# Tuning a minibinder against an AraC-type protein from Pantoea

The target is an AraC-type DNA-binding domain-containing protein from an unclassified Pantoea, possibly just one domain of it. The binder is a helical miniprotein of 63 residues.

Target: MVDSQKIIEGLTDWINLRLSEPLTIDKIAHRSGYTKWHLQRMFRRVKGTTLIAYIRNQRLEKAYAELLQTADSLSTVAQRNGFNSPESFSRAFTQRFILTPTEFRRIHNSAD

Starting design: DEEKEKEKIRRLKIAYQFVLLFLSEYENGNLSEKQLKEYLEILASAYERIINGDDDYYIYYDQ

Here is the predicted structure of the unmutated complex.
């Protein structure tokens, strides 16, 4: 590897533009030119987290914005951001942001 | 255990920042007294979840 950090930065830039699309490890590995195993190892070394955890966290940030900007149901927001259920979405969201998605919307809608 | 405690403190700091925000918005006239009360009650619920270790993850994954 000549420059793992540059490779990973380019990959995350590409990922962040495509968070609303299906993103599989296969697709990401193909884009990178590395095997899944080498990619995940390199990604963990550079970013300090797994590729899957990185994508999940970026999608939670996107879901945060969607909850504030749209009236879409929690089920719709969860599905669009790759969560298996509204419950798993709510759990991940609350762990990251301390408020439930419903609580977040109540605060935002009331202030508007 | 130590990592759980660190995470709890981190989440409490976030909750504290929300309190400061809502009080500032109230002082600036951007929230009514009723809204401030409602928002502080929401934060109280979040505090209880943090302190009790009521992790939604454990609830959803039923042992």
């Amino acid at each position: 590897m000549v420059d793992s950090q540059k490779i990973i930065e380019g990959l995350t830039d590409w990922i962040n533009l495509r968070l609303s699309e299906p993103l599989t490890i296969d697709k990401i590995a193909h884009r990178s030119g590395y095997t899944k195993w080498h990619l995940q190892r390199m990604f963990r070394r550079v970013k300090g987290t797994t590729l899957i955890a990185y994508i999940r966290n970026q999608r939670l940030e996107k879901a945060y914005a969607e909850l504030l900007q749209t009236a879409d149901s929690l089920s719709t927001v969860a599905q669009r951001n790759g969560f298996n259920s509204p419950e798993s979405f709510s759990r991940a969201f609350t762990q990251r942001f301390i408020l439930t998605p419903t609580e977040f919307r109540r605060i935002h809608n009331s202030a508007d | 255990d130590e990592e759980k405690e660190k995470e709890k403190i981190r989440r409490l700091k976030i909750a504290y920042q929300f309190v400061l925000l809502f009080l500032s918005e109230y002082e600036n006239g951007n929230l009514s007294e009723k809204q401030l009360k409602e928002y502080l009650e929401i934060l109280a619920s979040a505090y209880e979840r943090i302190i009790n270790g009521d992790d939604d993850y454990y609830i959803y994954y039923d042992q």

The binder's first two helices make most of the contact. Its Arg11, Ile14, Phe18 and Ile50 gather around Ile98 in a target loop, while Tyr39 and Ile42 rest on Ile107 in a target helix. Salt bridges join binder Glu38 to target Arg106, and binder Arg49 to target Glu103.

All structures and binding effects here are computed, and none has been tested experimentally. Each step alters the parent, the best design so far. Substitutions are always in the binder, and residues numbered above 63 are the target's.

## 1. What do p.Ile14Asp and p.Arg49Phe do?

Ile14 packs against target Ile98. Arg49 hydrogen-bonds to that residue's backbone and pairs with Glu103.

Prediction: Binding weakens sharply, and the model finds no reliable pose. Aspartate probably suits a greasy neighbor poorly, and phenylalanine can make neither of arginine's polar bonds.

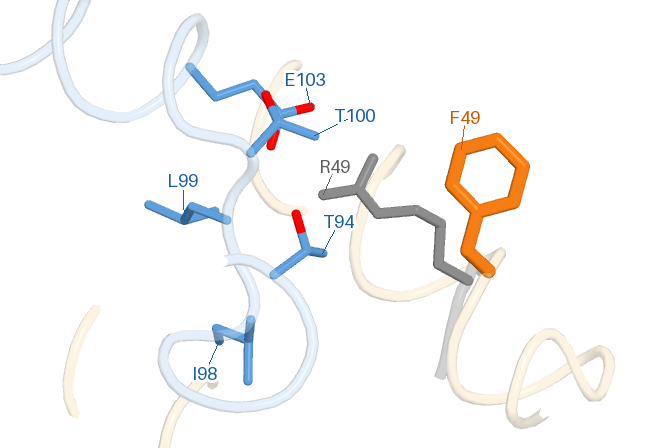
p.Arg49Phe overlaid on the parent's pose near Ile98 and Glu103, with the old side chain gray, the new one orange and target residues blue. Throughout, dashed lines are the polar contacts of just the one model drawn; the text counts only contacts that most of the models share.

## 2. How do p.Gln35Trp and p.Tyr60Ile fare?

Gln35 hydrogen-bonds to the backbone of target Ser110. Tyr60, in helix 3, has no lasting contact.

Prediction: The pair is computed to be unfavorable, leaving the placement uncertain. A bulky ring may fit badly where glutamine meets the backbone, though either substitution could be responsible.

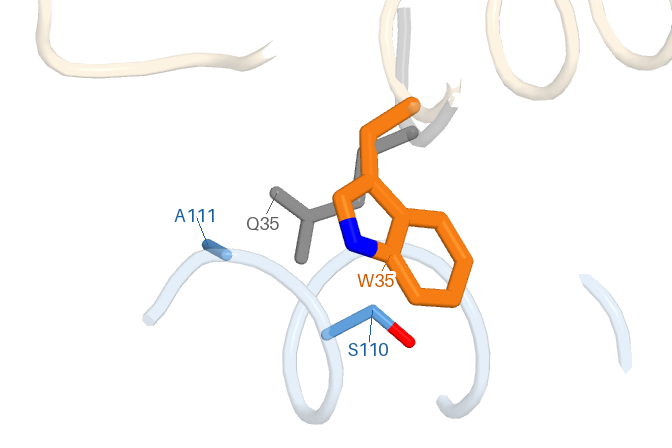
p.Gln35Trp beside target Ser110 and Ala111.

## 3. What about p.Phe22Leu and p.Tyr60Phe?

Phe22 only grazes target Ile107, and Tyr60 has no regular partner.

Prediction: This variant is less likely to bind, by the model, and has no dependable pose. Such sparse contacts don't explain the loss.

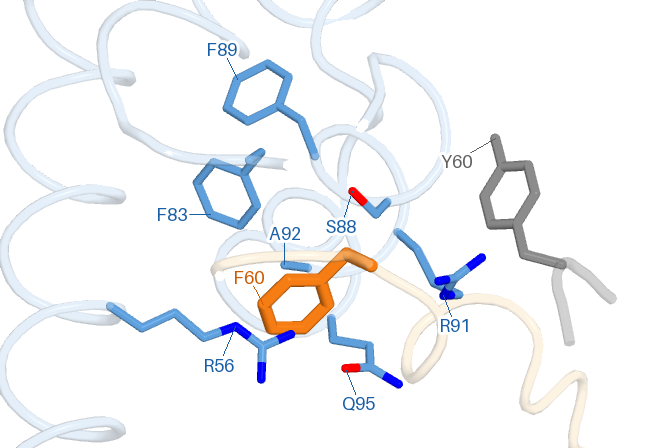
p.Tyr60Phe overlaid on the parent's pose near target Arg91 and Gln95.

## 4. Do p.Asp55Asn and p.Tyr61Trp matter?

Asp55, in a binder loop, brushes target Arg91 and Gln95. Tyr61 makes no consistent contact.

Prediction: The pair is harmless but brings no clear gain, so the parent stays. Asn55 loses those light touches, while Trp61 rests on target Pro86. An added contact need not improve a design.

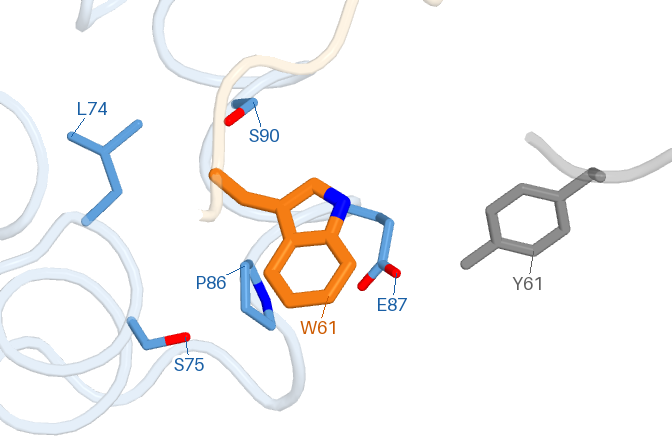
p.Tyr61Trp near target Pro86, with the old binder overlaid on the new pose.

## 5. What follows from p.Ile14Thr, p.Glu38Ile and p.Arg49Gln?

Ile14 and Arg49 both touch target Ile98, and Glu38 and Arg49 form the salt bridges to Arg106 and Glu103.

Prediction: The trio is harmful, and no convincing pose emerges. Removing both charge pairs is a plausible cause, and threonine also offers Ile98 less nonpolar surface.

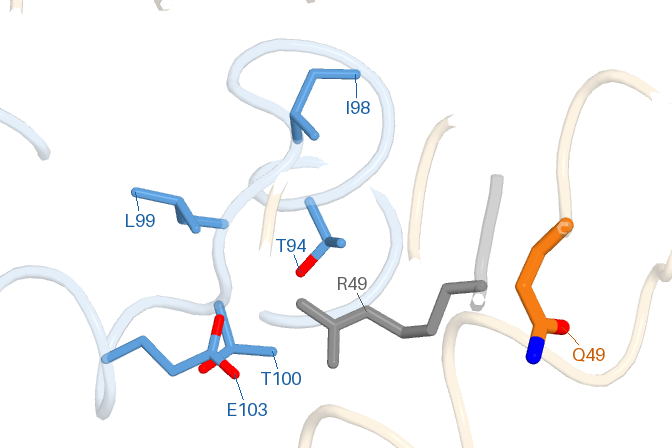
p.Arg49Gln near target Ile98 and Glu103.

## 6. How about p.Phe22Met, p.Gln35Met and p.Tyr60Glu?

Of the old residues, Gln35 bonds to the target's Ser110 backbone, Phe22 skims Ile107, and Tyr60 has no stable contact.

Prediction: Binding weakens, with the docking unresolved. Methionine cannot donate glutamine's hydrogen bond. However, all three variants that replace Tyr60 fare poorly, so that position may matter too.

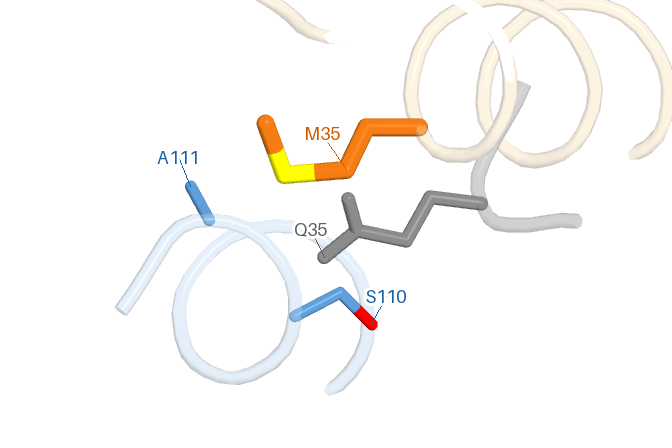
p.Gln35Met beside target Ser110 and Ala111.

## 7. What happens with p.Ile14Lys and p.Glu48Lys?

Ile14 lies against target Ile98, while Glu48 has no steady partner.

Prediction: The pair is helpful and becomes the parent. Lys14 still packs on Ile98, and binder Ile42 gains contact with Leu99. Lysine's long hydrocarbon stem can probably cover Ile98 as the shorter aspartate and threonine could not. Lys48 finds no partner, but could contribute through overall charge.

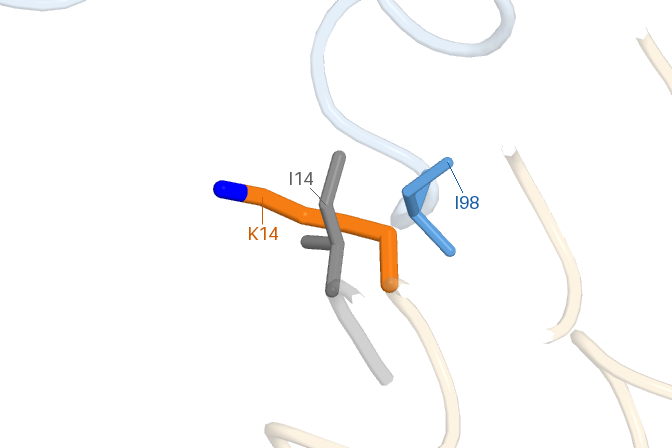
p.Ile14Lys beside target Ile98.

## 8. Where do p.Ile42Leu and p.Asp62Glu lead?

Ile42 sits against target Leu99, Glu103 and Ile107. Asp62 makes no lasting contact.

Prediction: Binding strengthens greatly, and both substitutions are carried forward. Leu42 keeps Leu99 and Glu103 but releases Ile107, and Glu62 remains unengaged.

The binder also shifts. Its Glu7 now hydrogen-bonds to target Gln95, and its Arg11 to the backbone of Thr94 and Gln95. Phe18 leaves Ile98 and Leu99 for an aromatic patch, and Gln35 trades the Ser110 backbone for that of Ile107 and His108. Leucine's different branching may permit this seating, though it is not tested alone.

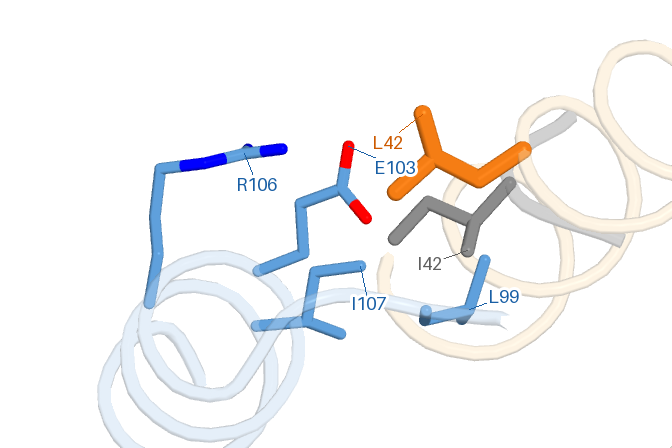
p.Ile42Leu near target Leu99, Glu103 and Ile107, with the old binder overlaid on the new pose.

## 9. What do p.Phe18Leu and p.Leu21Met change?

Phe18 nestles against target Tyr64, Phe97 and Phe104. Leu21 just reaches Tyr64.

Prediction: The result is unfavorable. The pose moves and Leu18 settles on Ile98, while Met21 still only brushes Tyr64. The target's aromatic patch seems to prefer another ring.

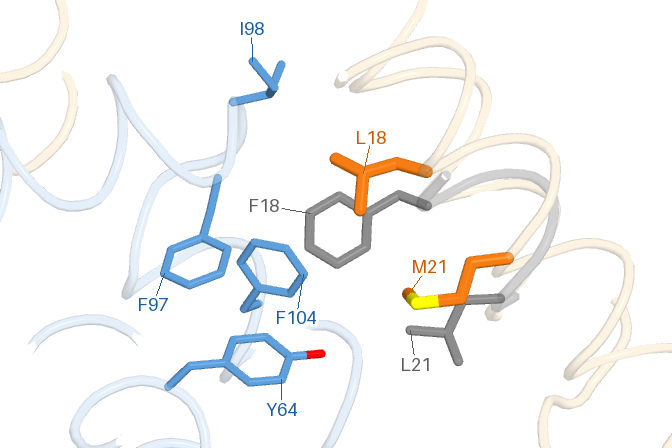
p.Phe18Leu and p.Leu21Met near target Tyr64, Phe97, Ile98 and Phe104.

## 10. How do p.Tyr39Gln and p.Tyr58Asn play out?

Tyr39 packs on target Leu99, Phe104 and Ile107, and hydrogen-bonds to the Phe104 backbone. Tyr58 has no regular contact.

Prediction: The variant is far less likely to bind, by the model, and lacks a trustworthy pose. Glutamine probably cannot replace a broad ring on this hydrophobic surface.

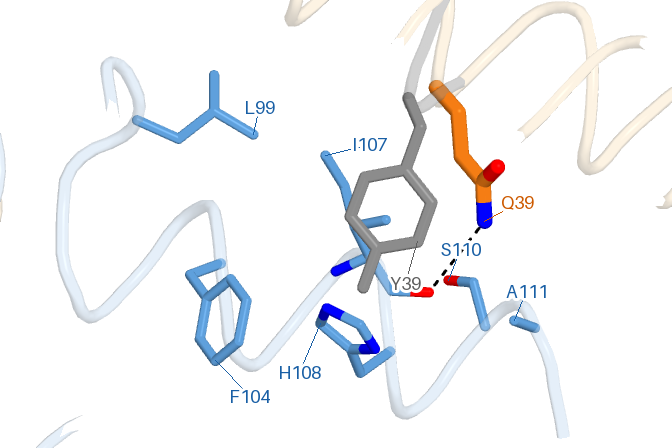
p.Tyr39Gln near target Leu99, Phe104 and Ile107.

## 11. What comes of p.Glu7Asn and p.Ile59Met?

Glu7 hydrogen-bonds to target Gln95, whereas Ile59 has no consistent partner.

Prediction: The pair is harmful. Asn7 scarcely reaches Gln95, perhaps because it is shorter, and Met59 stays unengaged. The pose shifts, bringing binder Tyr58 onto Thr94 but breaking the salt bridge from Glu38 to Arg106.

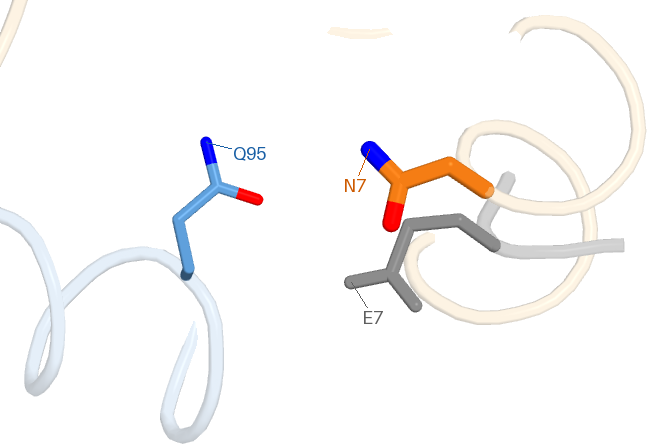
p.Glu7Asn beside target Gln95.

## 12. And p.Glu7Leu with p.Glu38Gln?

Glu7 bonds to target Gln95. Glu38 pairs with Arg106 and leans on Ile107.

Prediction: Binding weakens. Leu7 only grazes Gln95, and binder Arg11 loses its backbone bonds. Gln38 keeps Ile107 and bonds to Ser110, but cannot form a salt bridge. Leu42 gains Ile107, which apparently does not offset the polar losses.

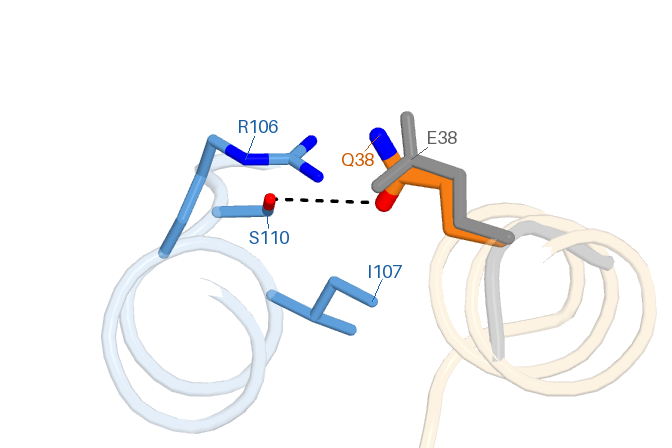
p.Glu38Gln near target Arg106, Ile107 and Ser110.

## 13. What do p.Ala15Phe, p.Gln35Tyr and p.Glu38Val bring?

Ala15 packs on target Ile98, and Glu38 pairs with Arg106. Gln35 bonds to the Ile107 and His108 backbone while touching Ile107 and Ala111.

Prediction: The set is strongly unfavorable, with no reliable pose. Two added rings may crowd the interface just as valine removes the charge pair.

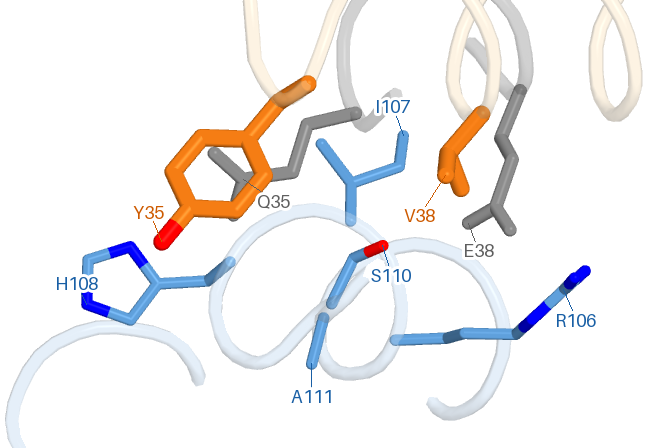
p.Gln35Tyr and p.Glu38Val near target Arg106, Ile107 and His108.

## 14. How do p.Phe18Val, p.Gln35Asn and p.Gln63Phe compare?

Phe18 meets the target's aromatic patch, and Gln35 its Ile107 and His108 backbone. The terminal Gln63 has no steady contact.

Prediction: These are very harmful together, and the placement becomes uncertain. Valine is probably too small for the patch, and asparagine may fall short of the backbone.

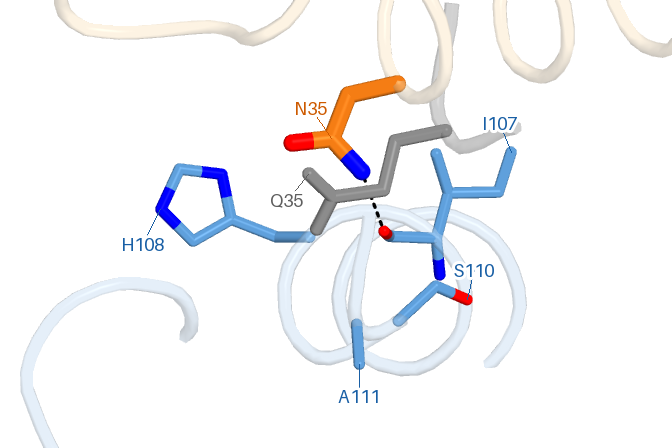
p.Gln35Asn near target Ile107 and His108.

## 15. What is the effect of p.Leu21Tyr and p.Tyr61Glu?

Leu21 lightly touches target Tyr64, and Tyr61 has no lasting partner.

Prediction: The design is less likely to bind, by the model. Tyr21 still only skims Tyr64. Glu61 reaches target Leu74 and Thr102, binder Leu43 meets Ile98, and binder Tyr60 meets Glu87. Yet the Glu38 salt bridge to Arg106 disappears, which may outweigh these additions.

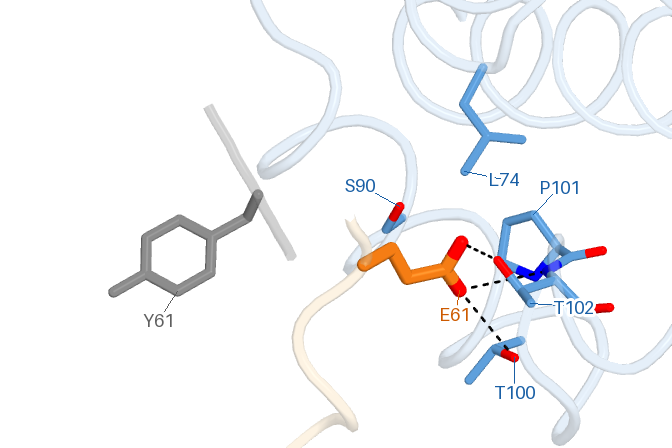
p.Tyr61Glu near target Leu74 and Thr102, with the old binder overlaid on the new pose.

## 16. What about p.Lys8Arg, p.Gln35Lys and p.Tyr58Leu?

Gln35 holds the target's Ile107 and His108 backbone and touches Ala111. Neither Lys8 nor Tyr58 has a regular contact.

Prediction: Binding strengthens, and all three are kept. Lys35 packs on Ile107 and bonds to the His108 and Ser110 backbone, while binder Lys34 gains a bond to the Ala111 backbone. Arg8 and Leu58 stay unengaged. Lysine's reach and charge may suit the carbonyls at this helix end better than tryptophan, methionine, tyrosine or asparagine, though none is tested alone.

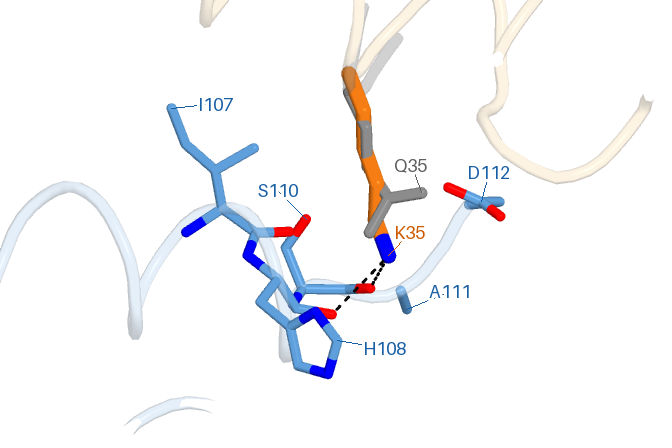
p.Gln35Lys near target Ile107, His108 and Ser110.

## What does this target want?

The best design combines the substitutions from steps 7, 8 and 16. It is predicted to bind far better than the start, with a confidently modeled interface.

Final design: DEEKEKERIRRLKKAYQFVLLFLSEYENGNLSEKKLKEYLELLASAYKRIINGDDDYLIYYEQ

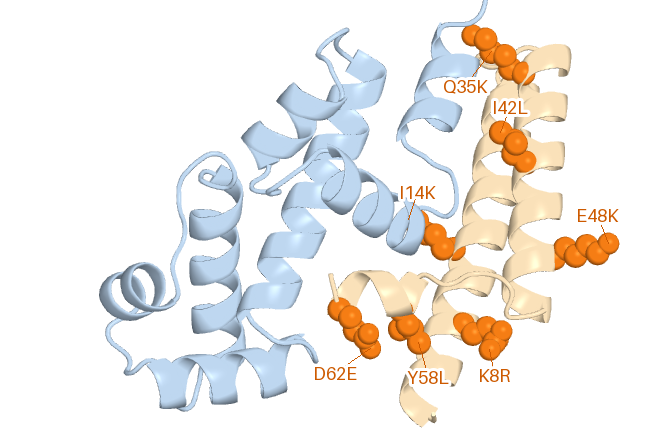
The final complex, with the target pale blue, the binder pale orange and side chains that differ from the start as orange spheres.

Because substitutions come in groups, individual preferences are inferences. The predictions favor a hydrophobic center, with binder Phe18 against target Tyr64, Phe97 and Phe104, Tyr39 against Phe104 and Ile107, and Leu42 on Leu99. Around target Ile98, they favor a long stem such as lysine's at binder position 14, a small residue at 15, and nonpolar Ile50.

At the edges, they favor long polar side chains: binder Glu7 and Arg11 toward target Gln95 and the nearby backbone, Glu38 paired with Arg106, and Lys35 toward the His108 and Ser110 backbone.

They disfavor losing the rings at binder positions 18 and 39, removing the glutamates at 7 and 38, placing short polar residues at 14, or adding rings at 15 and 35. Extra contacts from helix 3 bring no predicted gain on the occasions when they come at the cost of the Arg106 salt bridge.